The target is ribonuclease VapC from Actinomycetes.

Target sequence: MIATVLDTGPVVAALNANDRRHAECASLPVSLKGRRLLPSPVLTEVCWLLERWPEAEAPFLEQVARGTFELVRLTSADLNRMAELVRRYADFPFGSVDASVIAIAERFRVDRVATIDRRHFSVVRPSHVPALTLLP

Starting minibinder: MSNLKSAEIRREGRRVIIRLQGGAVEVIEAFSRLVKREPPSIQFFLFVDGDLITIVVAPGPGAEEALERIRRELAESIEYLIRLARQ

Predicted starting complex, target first:
């Protein structure tokens, strides 16, 4: 299956041209192939970061509503896995939003993750592959 | 050569909305250069939905006067790209 799980950073950086990481992420919306999996905690975090700009937040919500990003809800199994990850990496720390990205990648057997937080995601050992492919 | 099929630019209050069909790679590249030339008080948001691109240009406090200049410059650039695509 061709798919990518999206973390918060690249989503915000791609849509906000004034973001300092925009140049790194701007091509992702056109270059990503297959499914673009958006964990529900990531949706909430993007919306929180855009709340001062309704002119960005509202169109983003409309994109998710029409499937430009595929909203993925968490299962009980995902939440149990996220709890394991939060405990295992408590000294980072590794937050629950980042843990949701890993749990969904594992459940869908996806090795590609879009993130700008390479330090956290390169250290985490997923259960389904030896290592994640981090984008950009 | 641009693959831009169509464009609409309109001013909505204190914002300029641009909707473009086709040519997404070319638009993103040209747009990145434009944003670098503008002061950070001008906010630019980019939304990609397949081959449809929506750009929202919104000035921060004290930058509203630049909005009409930016609308004109974008309109000229987009009309040029459309003419190239039809050659």
């Amino acid at each position: 299956m061709i798919a990518t799980v999206l973390d918060t950073g690249p989503v915000v950086a791609a849509l906000n041209a004034n973001d300092r990481r925009h140049a790194e992420c701007a091509s992702l919306p056109v270059s990503l192939k297959g499914r673009r999996l958006l964990p529900s905690p990531v949706l909430t975090e993007v919306c929180w970061l855009l709340e001062r700009w309704p002119e960005a937040e509202a169109p983003f919500l409309e994109q998710v509503a029409r499937g430009t990003f595929e909203l993925v809800r968490l299962t009980s199994a995902d939440l149990n896995r996220m709890a394991e990850l939060v405990r295992r990496y408590a000294d980072f720390p590794f937050g629950s939003v980042d843990a949701s990205v890993i749990a969904i990648a594992e459940r869908f057997r996806v090795d590609r993750v879009a993130t700008i937080d390479r330090r956290h995601f390169s250290v985490v050992r997923p259960s389904h592959v030896p290592a994640l492919t981090l984008l950009p | 050569m641009s693959n831009l099929k169509s464009a609409e630019i309109r001013r909505e209050g204190r914002r300029v909305i641009i909707r473009l069909q086709g040519g997404a790679v070319e638009v993103i590249e040209a747009f990145s250069r434009l944003v670098k030339r503008e002061p950070p008080s001008i906010q630019f948001f980019l939304f990609v939905d397949g081959d449809l691109i929506t750009i929202v240009v919104a000035p921060g406090p004290g930058a509203e006067e630049a909005l009409e200049r930016i609308r004109r410059e974008l309109a000229e650039s987009i009309e040029y790209l459309i003419r190239l695509a039809r050659q």

All structures and outcomes here are computed predictions, and none has been tested at the bench.

The first mutant puts leucine in place of the binder's Val25 and glutamate in place of Gly60, and the predicted binding call is a gain over the starting design. Val25, on helix 1, only grazes the target's Val30, whereas the longer leucine settles against it. Loop position 60 makes no lasting contact either way. The added hydrophobic packing is the likelier cause, though the swaps are not tested apart. Both carry forward into the parent, the best design so far, on which new mutants are built.

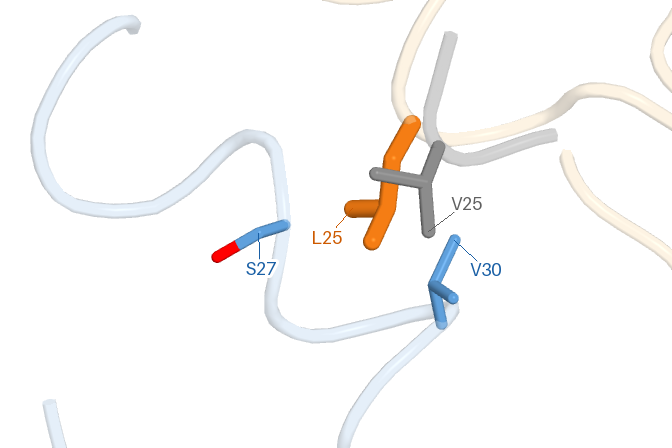
Leucine in place of Val25 beside the target's Ser27 and Val30, with the old side chain gray, the new one orange and target residues blue. Throughout, dashed lines are the polar contacts of just the one model drawn; the text follows the consensus of the predictions, so the two can differ.

With valine in place of Gln43 and serine in place of Asp49, predicted affinity falls sharply. Asp49, on strand 3, hydrogen-bonds to the target's Gln63 and Thr68 and forms a salt bridge with its Arg66. Serine, shorter and uncharged, keeps only the bond to Thr68. In the loop before that strand, valine gives up most of Gln43's packing against the target's Trp53. Either loss could matter, and the parent stays.

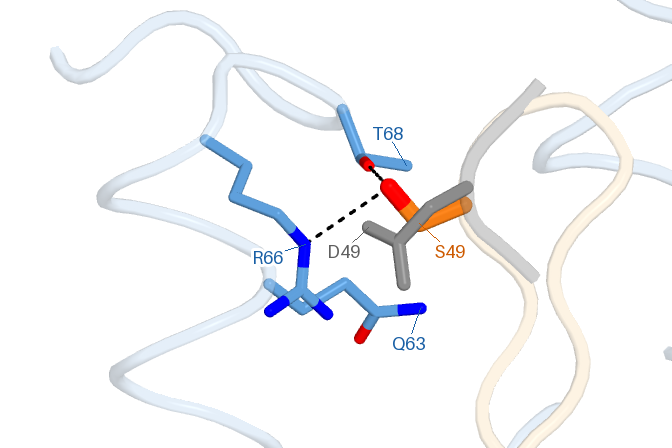
Serine in place of Asp49, with the target's Gln63, Arg66 and Thr68.

Methionine in place of Leu25, together with leucine in place of Ile42, has essentially no effect on predicted binding. Methionine keeps the contact with the target's Val30 and also reaches its Ser27, to no evident benefit. Loop residue 42 bonds to the target's Asn18 through its backbone, which probably explains why a similar side chain is tolerated. Neither swap is kept.

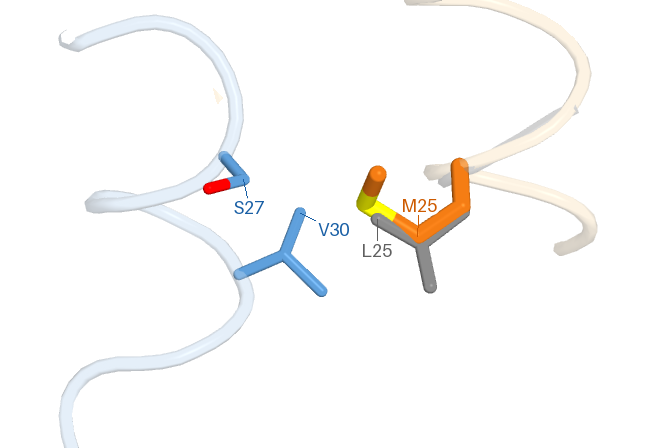
Methionine in place of Leu25, near the target's Ser27 and Val30.

For lysine in place of Arg15 and isoleucine in place of Val48, the computed call is no real change. On strand 2, lysine loses the packing and salt bridge that arginine makes with the target's Glu55. On strand 3, isoleucine retains the backbone bond to the target's Gln63 and extends the packing from its Pro29 to its Val30. A small loss and gain may cancel, or neither may count for much. The parent is unchanged.

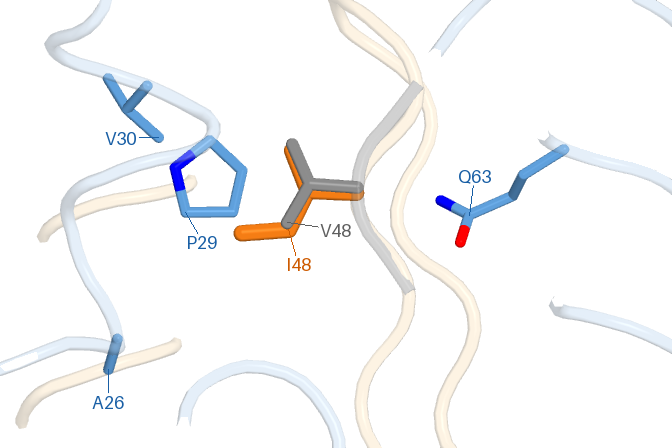
Isoleucine in place of Val48, among the target's Ala26, Pro29, Val30 and Gln63.

With methionine in place of Phe44 and leucine in place of Asp49, modelled affinity drops steeply. Residue 44, on strand 3, keeps its backbone bonds to the target's Ala17 and Asn18. Leucine at 49 still lies against the target's Gln63 and Arg66, but its side chain can form neither hydrogen bonds nor a salt bridge. That suggests this polar patch needs more than a residue of the right size, although losing the ring at 44 may also contribute. The mutant is dropped.

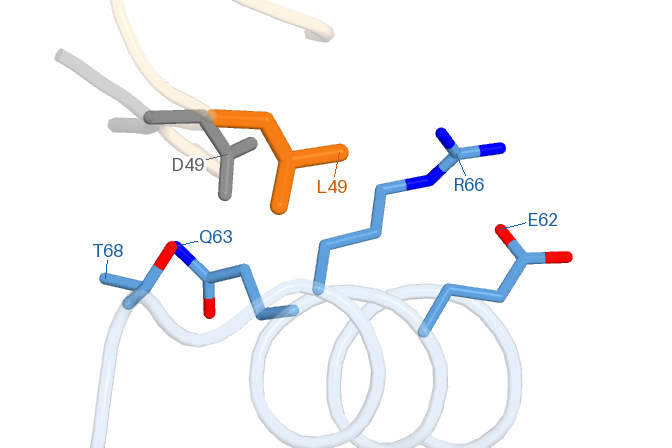
Leucine in place of Asp49, with the target's Glu62, Gln63, Arg66 and Thr68.

Tyrosine in place of Phe31, paired with leucine in place of Gln43, weakens predicted binding. On helix 1, the tyrosine trades packing on the target's Ala17 for a hydrogen bond to its His22. Leucine still rests on the target's Trp53, but the flanking binder residues, Ile42 and Phe44, lose their backbone bonds to the target's Asn18. The new bond apparently does not pay for those losses, and the parent stands.

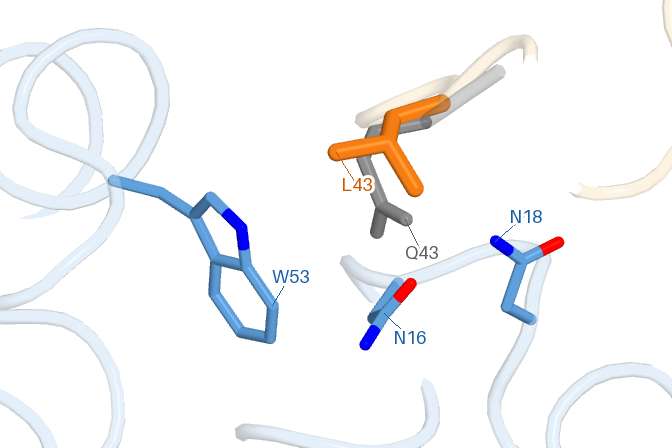
Leucine in place of Gln43, beside the target's Asn16, Asn18 and Trp53.

The predicted call for tyrosine in place of Arg15 and isoleucine in place of Phe47 is a loss. From strand 3, Phe47 lies across a largely hydrophobic target surface made of Leu15, Ala56, Pro59, Phe60 and Gln63. The smaller isoleucine no longer reaches Ala56 or Phe60. Tyrosine touches the target's Glu55 without a salt bridge, but the earlier lysine mutant loses that bridge at no net cost, so the missing ring at 47 is the stronger suspect. Both swaps are discarded.

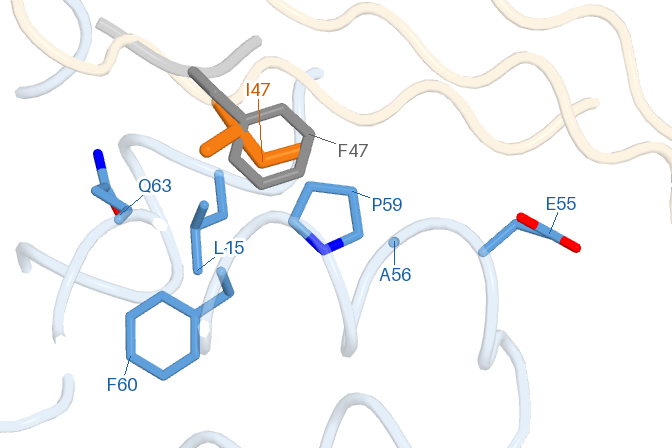
Isoleucine in place of Phe47, with the target's Leu15, Ala56, Pro59, Phe60 and Gln63.

With valine in place of Ile28 and tyrosine in place of Leu46, computed affinity holds about steady. On strand 3, tyrosine preserves the backbone pairing with the target's Leu15 and adds packing and a hydrogen bond to its His22. On helix 1, valine loses touch with the target's Ala26, and the binder's Phe31 and Val35 come off the target's Ala17, while binder residues Glu29 and Lys36 find new hydrogen bonds. Contacts seem merely to be redistributed, and the parent stays.

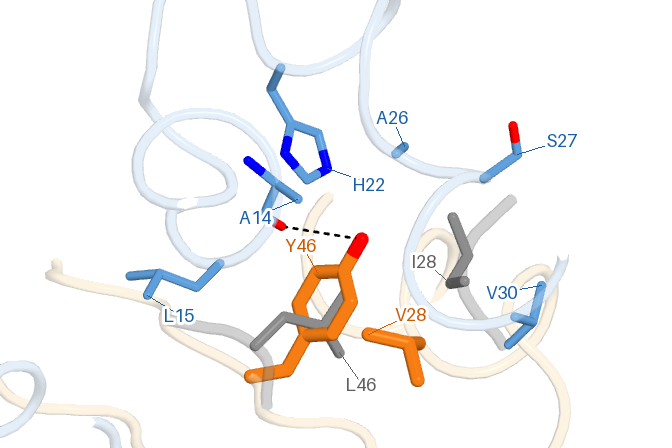
Tyrosine in place of Leu46 and valine in place of Ile28, near the target's Leu15, His22, Ala26 and Val30.

Isoleucine in place of Val35, with alanine in place of Phe45, greatly weakens predicted binding. In the parent, Val35 touches the target's Ala17, and Phe45 reaches from strand 3 to the target's Asn16, Trp53, Glu55 and Ala56. The mutant cannot be placed reliably on the target, so there are no new contacts to read. Cutting a well-packed ring down to a methyl group is the more plausible cause, though the helix swap cannot be cleared. Neither is kept.

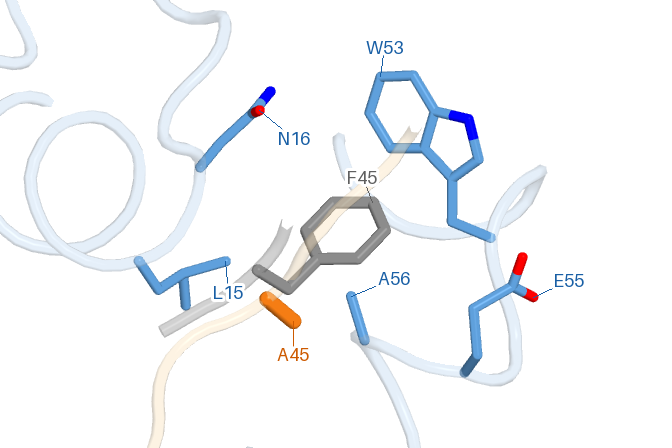
Alanine in place of Phe45, laid onto the parent's pose, with the target's Leu15, Asn16, Trp53, Glu55 and Ala56.

For valine in place of Phe45 and glycine in place of Asp49, the modelled call is a large loss. Again no trustworthy binding arrangement emerges. Valine is hydrophobic but presumably too short to stand in for the ring, and glycine removes the carboxylate while perhaps loosening the strand. Both positions figure in earlier large losses, so the blame cannot be divided. The parent remains.

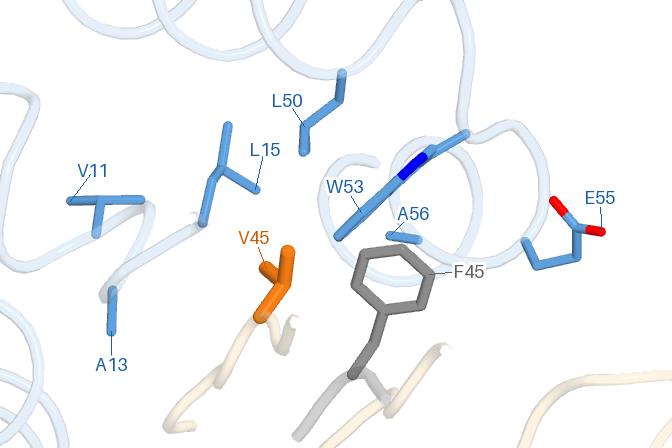
Valine in place of Phe45, with target residues including Leu15, Leu50, Trp53, Glu55 and Ala56.

With lysine in place of Arg15 and tyrosine in place of Leu46, predicted affinity stays roughly level. Lysine leaves the target's Glu55, another sign that this salt bridge is dispensable. Tyrosine packs against the target's Ala17 and His22, but the binder's Ile28 and Phe31 lose their packing, and Phe44 its bond to the target's Asn18. As before, the larger ring seems to gain contacts at the expense of helix 1. The mutant is set aside.

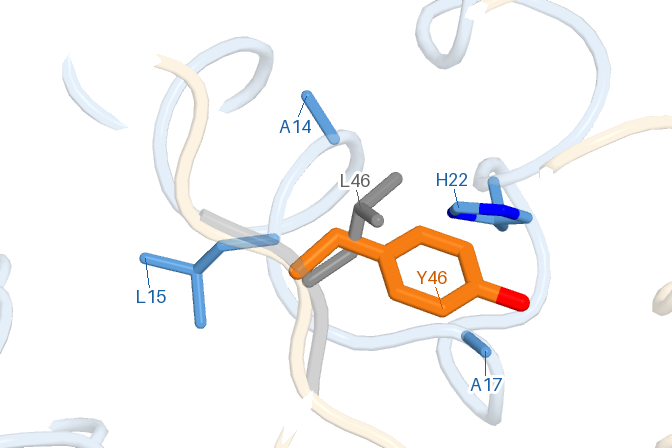
Tyrosine in place of Leu46, beside the target's Ala14, Leu15, Ala17 and His22.

Isoleucine in place of Val48, combined with leucine in place of Val56, improves predicted binding. Isoleucine makes the same contacts as valine, with the target's Pro29 and Gln63. On strand 4, leucine keeps the contact with the target's Glu55 and adds its Ala56. Elsewhere, the binder's Gln43 gains hydrogen bonds to the target's Asn16 and Asn18, and Leu25 reaches the target's Ser27, although binder residues Arg15 and Ala58 ease away from Glu55. Since isoleucine at 48 appears earlier in a neutral mutant, leucine at 56 or the combination probably accounts for the gain. This mutant becomes the parent.

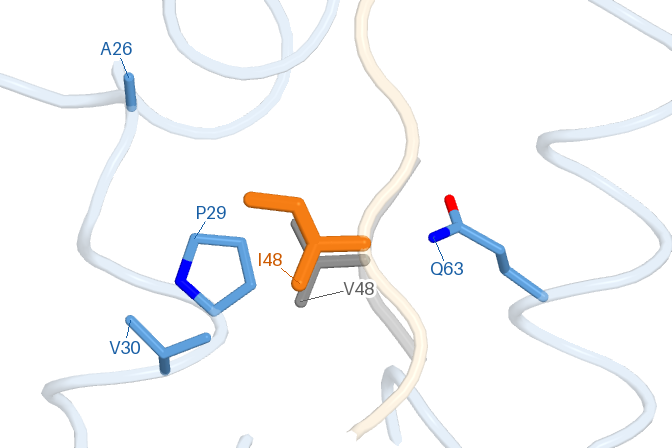
Isoleucine in place of Val48, shown with the target's Ala26, Pro29, Val30 and Gln63.

The computed call for methionine in place of Leu46 and isoleucine in place of Ala58 is a loss against this new parent. Methionine reproduces leucine's backbone bond to the target's Leu15 and its contact with the target's His22. Isoleucine, in the loop after strand 4, presses on the target's Glu55, which alanine only brushes. Meanwhile the binder's Leu25 lifts off the target's Ser27 and Val30, so the added bulk may shift how the binder sits. Neither swap is retained.

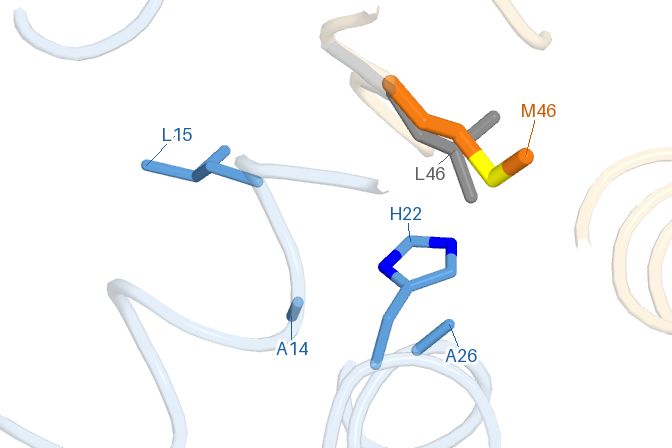
Methionine in place of Leu46, with the target's Ala14, Leu15, His22 and Ala26.

With proline in place of Ala24 and methionine again in place of Leu46, expected affinity falls. Proline, on helix 1, makes firmer contact with the target's Val30, and methionine keeps leucine's contacts, but the binder's Ile48 comes away from the target's Pro29. These small changes do not clearly explain the result. Proline's rigidity or methionine's flexibility could each carry a cost, and the parent stays.

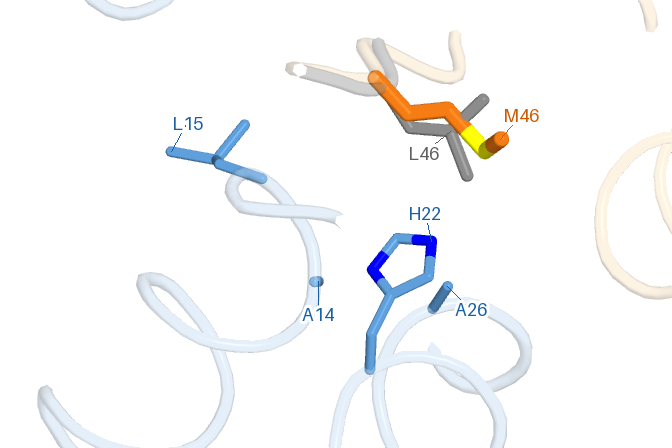
Methionine in place of Leu46 in this mutant, near the target's Ala14, Leu15, His22 and Ala26.

Arginine in place of Lys5, along with isoleucine in place of Ala58, weakens modelled binding. Position 5, on strand 1, has no stable target contact with either residue. Isoleucine again meets the target's Glu55, Leu25 again loses the target's Ser27 and Val30, and Gln43 loses its hydrogen bond to the target's Asn18. With so conservative a partner swap, suspicion falls on position 58. The mutant is dropped.

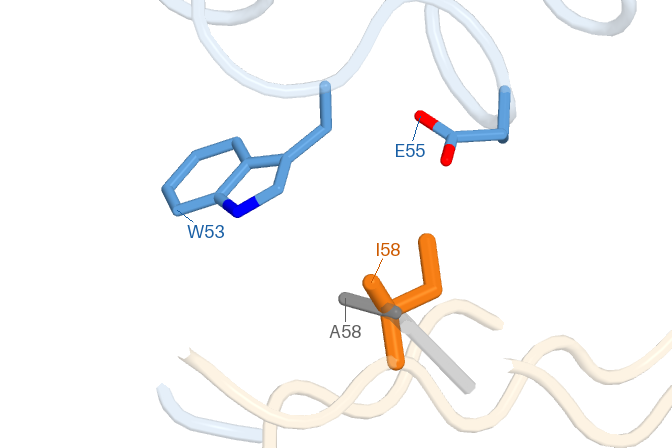
Isoleucine in place of Ala58, beside the target's Trp53 and Glu55.

For lysine in place of Arg15 and isoleucine in place of Ala58, the predicted call is a loss. Both new side chains touch the target's Glu55, and the binder's Glu60 gains a salt bridge to the target's Arg52. Yet the binder's Leu25 and Gln43 lose the same contacts as in the previous mutant. Isoleucine at 58 fares worse with three different partners, which argues that its bulk costs more elsewhere than it gains locally. The parent stands.

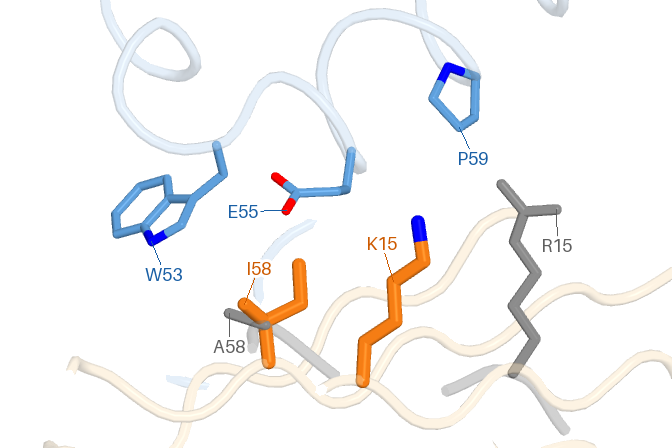
Isoleucine in place of Ala58 and lysine in place of Arg15, with the target's Trp53, Glu55 and Pro59.

With alanine in place of Ser32 and aspartate in place of Phe44, computed affinity declines. Alanine, on helix 1, picks up the target's Ala23, and aspartate keeps the backbone bonds to its Ala17 and Asn18. Farther along, Phe47 loses the target's Gln63 and Leu56 the target's Ala56. The local contacts offer no explanation, but replacing an aromatic ring with a charge may disturb the binder's own packing. Neither swap is kept.

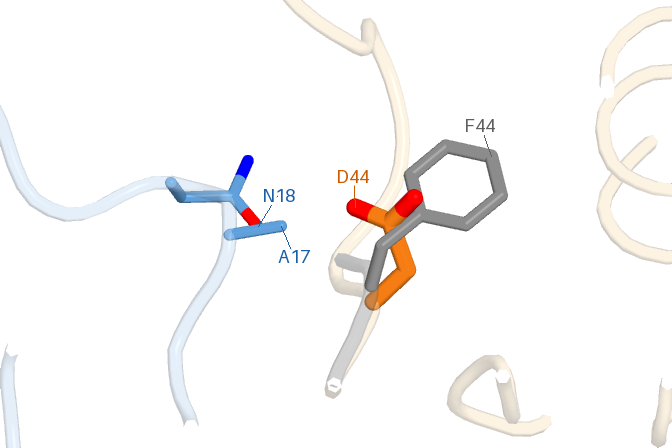
Aspartate in place of Phe44, next to the target's Ala17 and Asn18.

The best design overall is therefore the last parent, with leucine in place of Val25, isoleucine in place of Val48, leucine in place of Val56 and glutamate in place of Gly60. It is predicted to bind far better than the start, and its interface is modelled with confidence.

Final sequence: MSNLKSAEIRREGRRVIIRLQGGALEVIEAFSRLVKREPPSIQFFLFIDGDLITILVAPEPGAEEALERIRRELAESIEYLIRLARQ

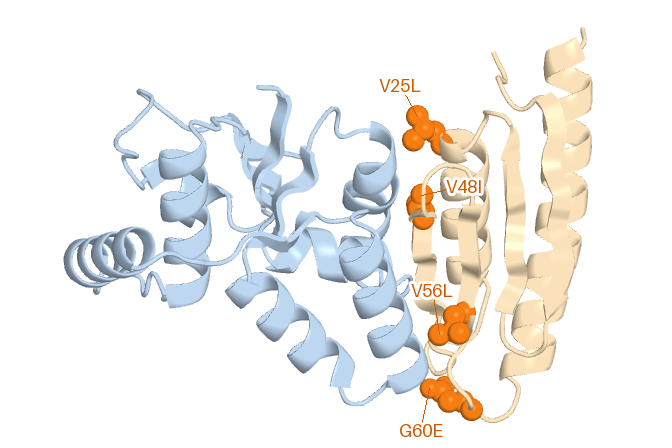
The whole final complex, with the target pale blue, the binder pale orange and the side chains that differ from the start as orange spheres.

The predictions favor a binder built around strand 3, whose backbone at 44 and 46 pairs with the target's Ala17 and Leu15. They favor phenylalanine at 45, against the target's Leu50, Trp53 and Ala56, and at 47, against its Leu15, Pro59 and Phe60. Polar residues flank these rings: glutamine at 43 for the target's Asn16 and Asn18, and aspartate at 49 for its Gln63, Arg66 and Thr68. Around that core, the predicted gains come with slightly larger aliphatic side chains, leucine at 25 and leucine at 56 alongside isoleucine at 48, while arginine at 15 appears optional.

Because the swaps come in pairs, individual assignments remain inferences. Still, the predictions argue against shrinking the rings at 45 and 47, removing the carboxylate at 49, or putting isoleucine's bulk at 58. More tentatively, they favor keeping phenylalanine at 31 and 44, leucine at 46 and alanine at 24. An extra contact seems to be worth little if it pulls helix 1 off the target or costs the hydrogen bonds to the target's Asn18.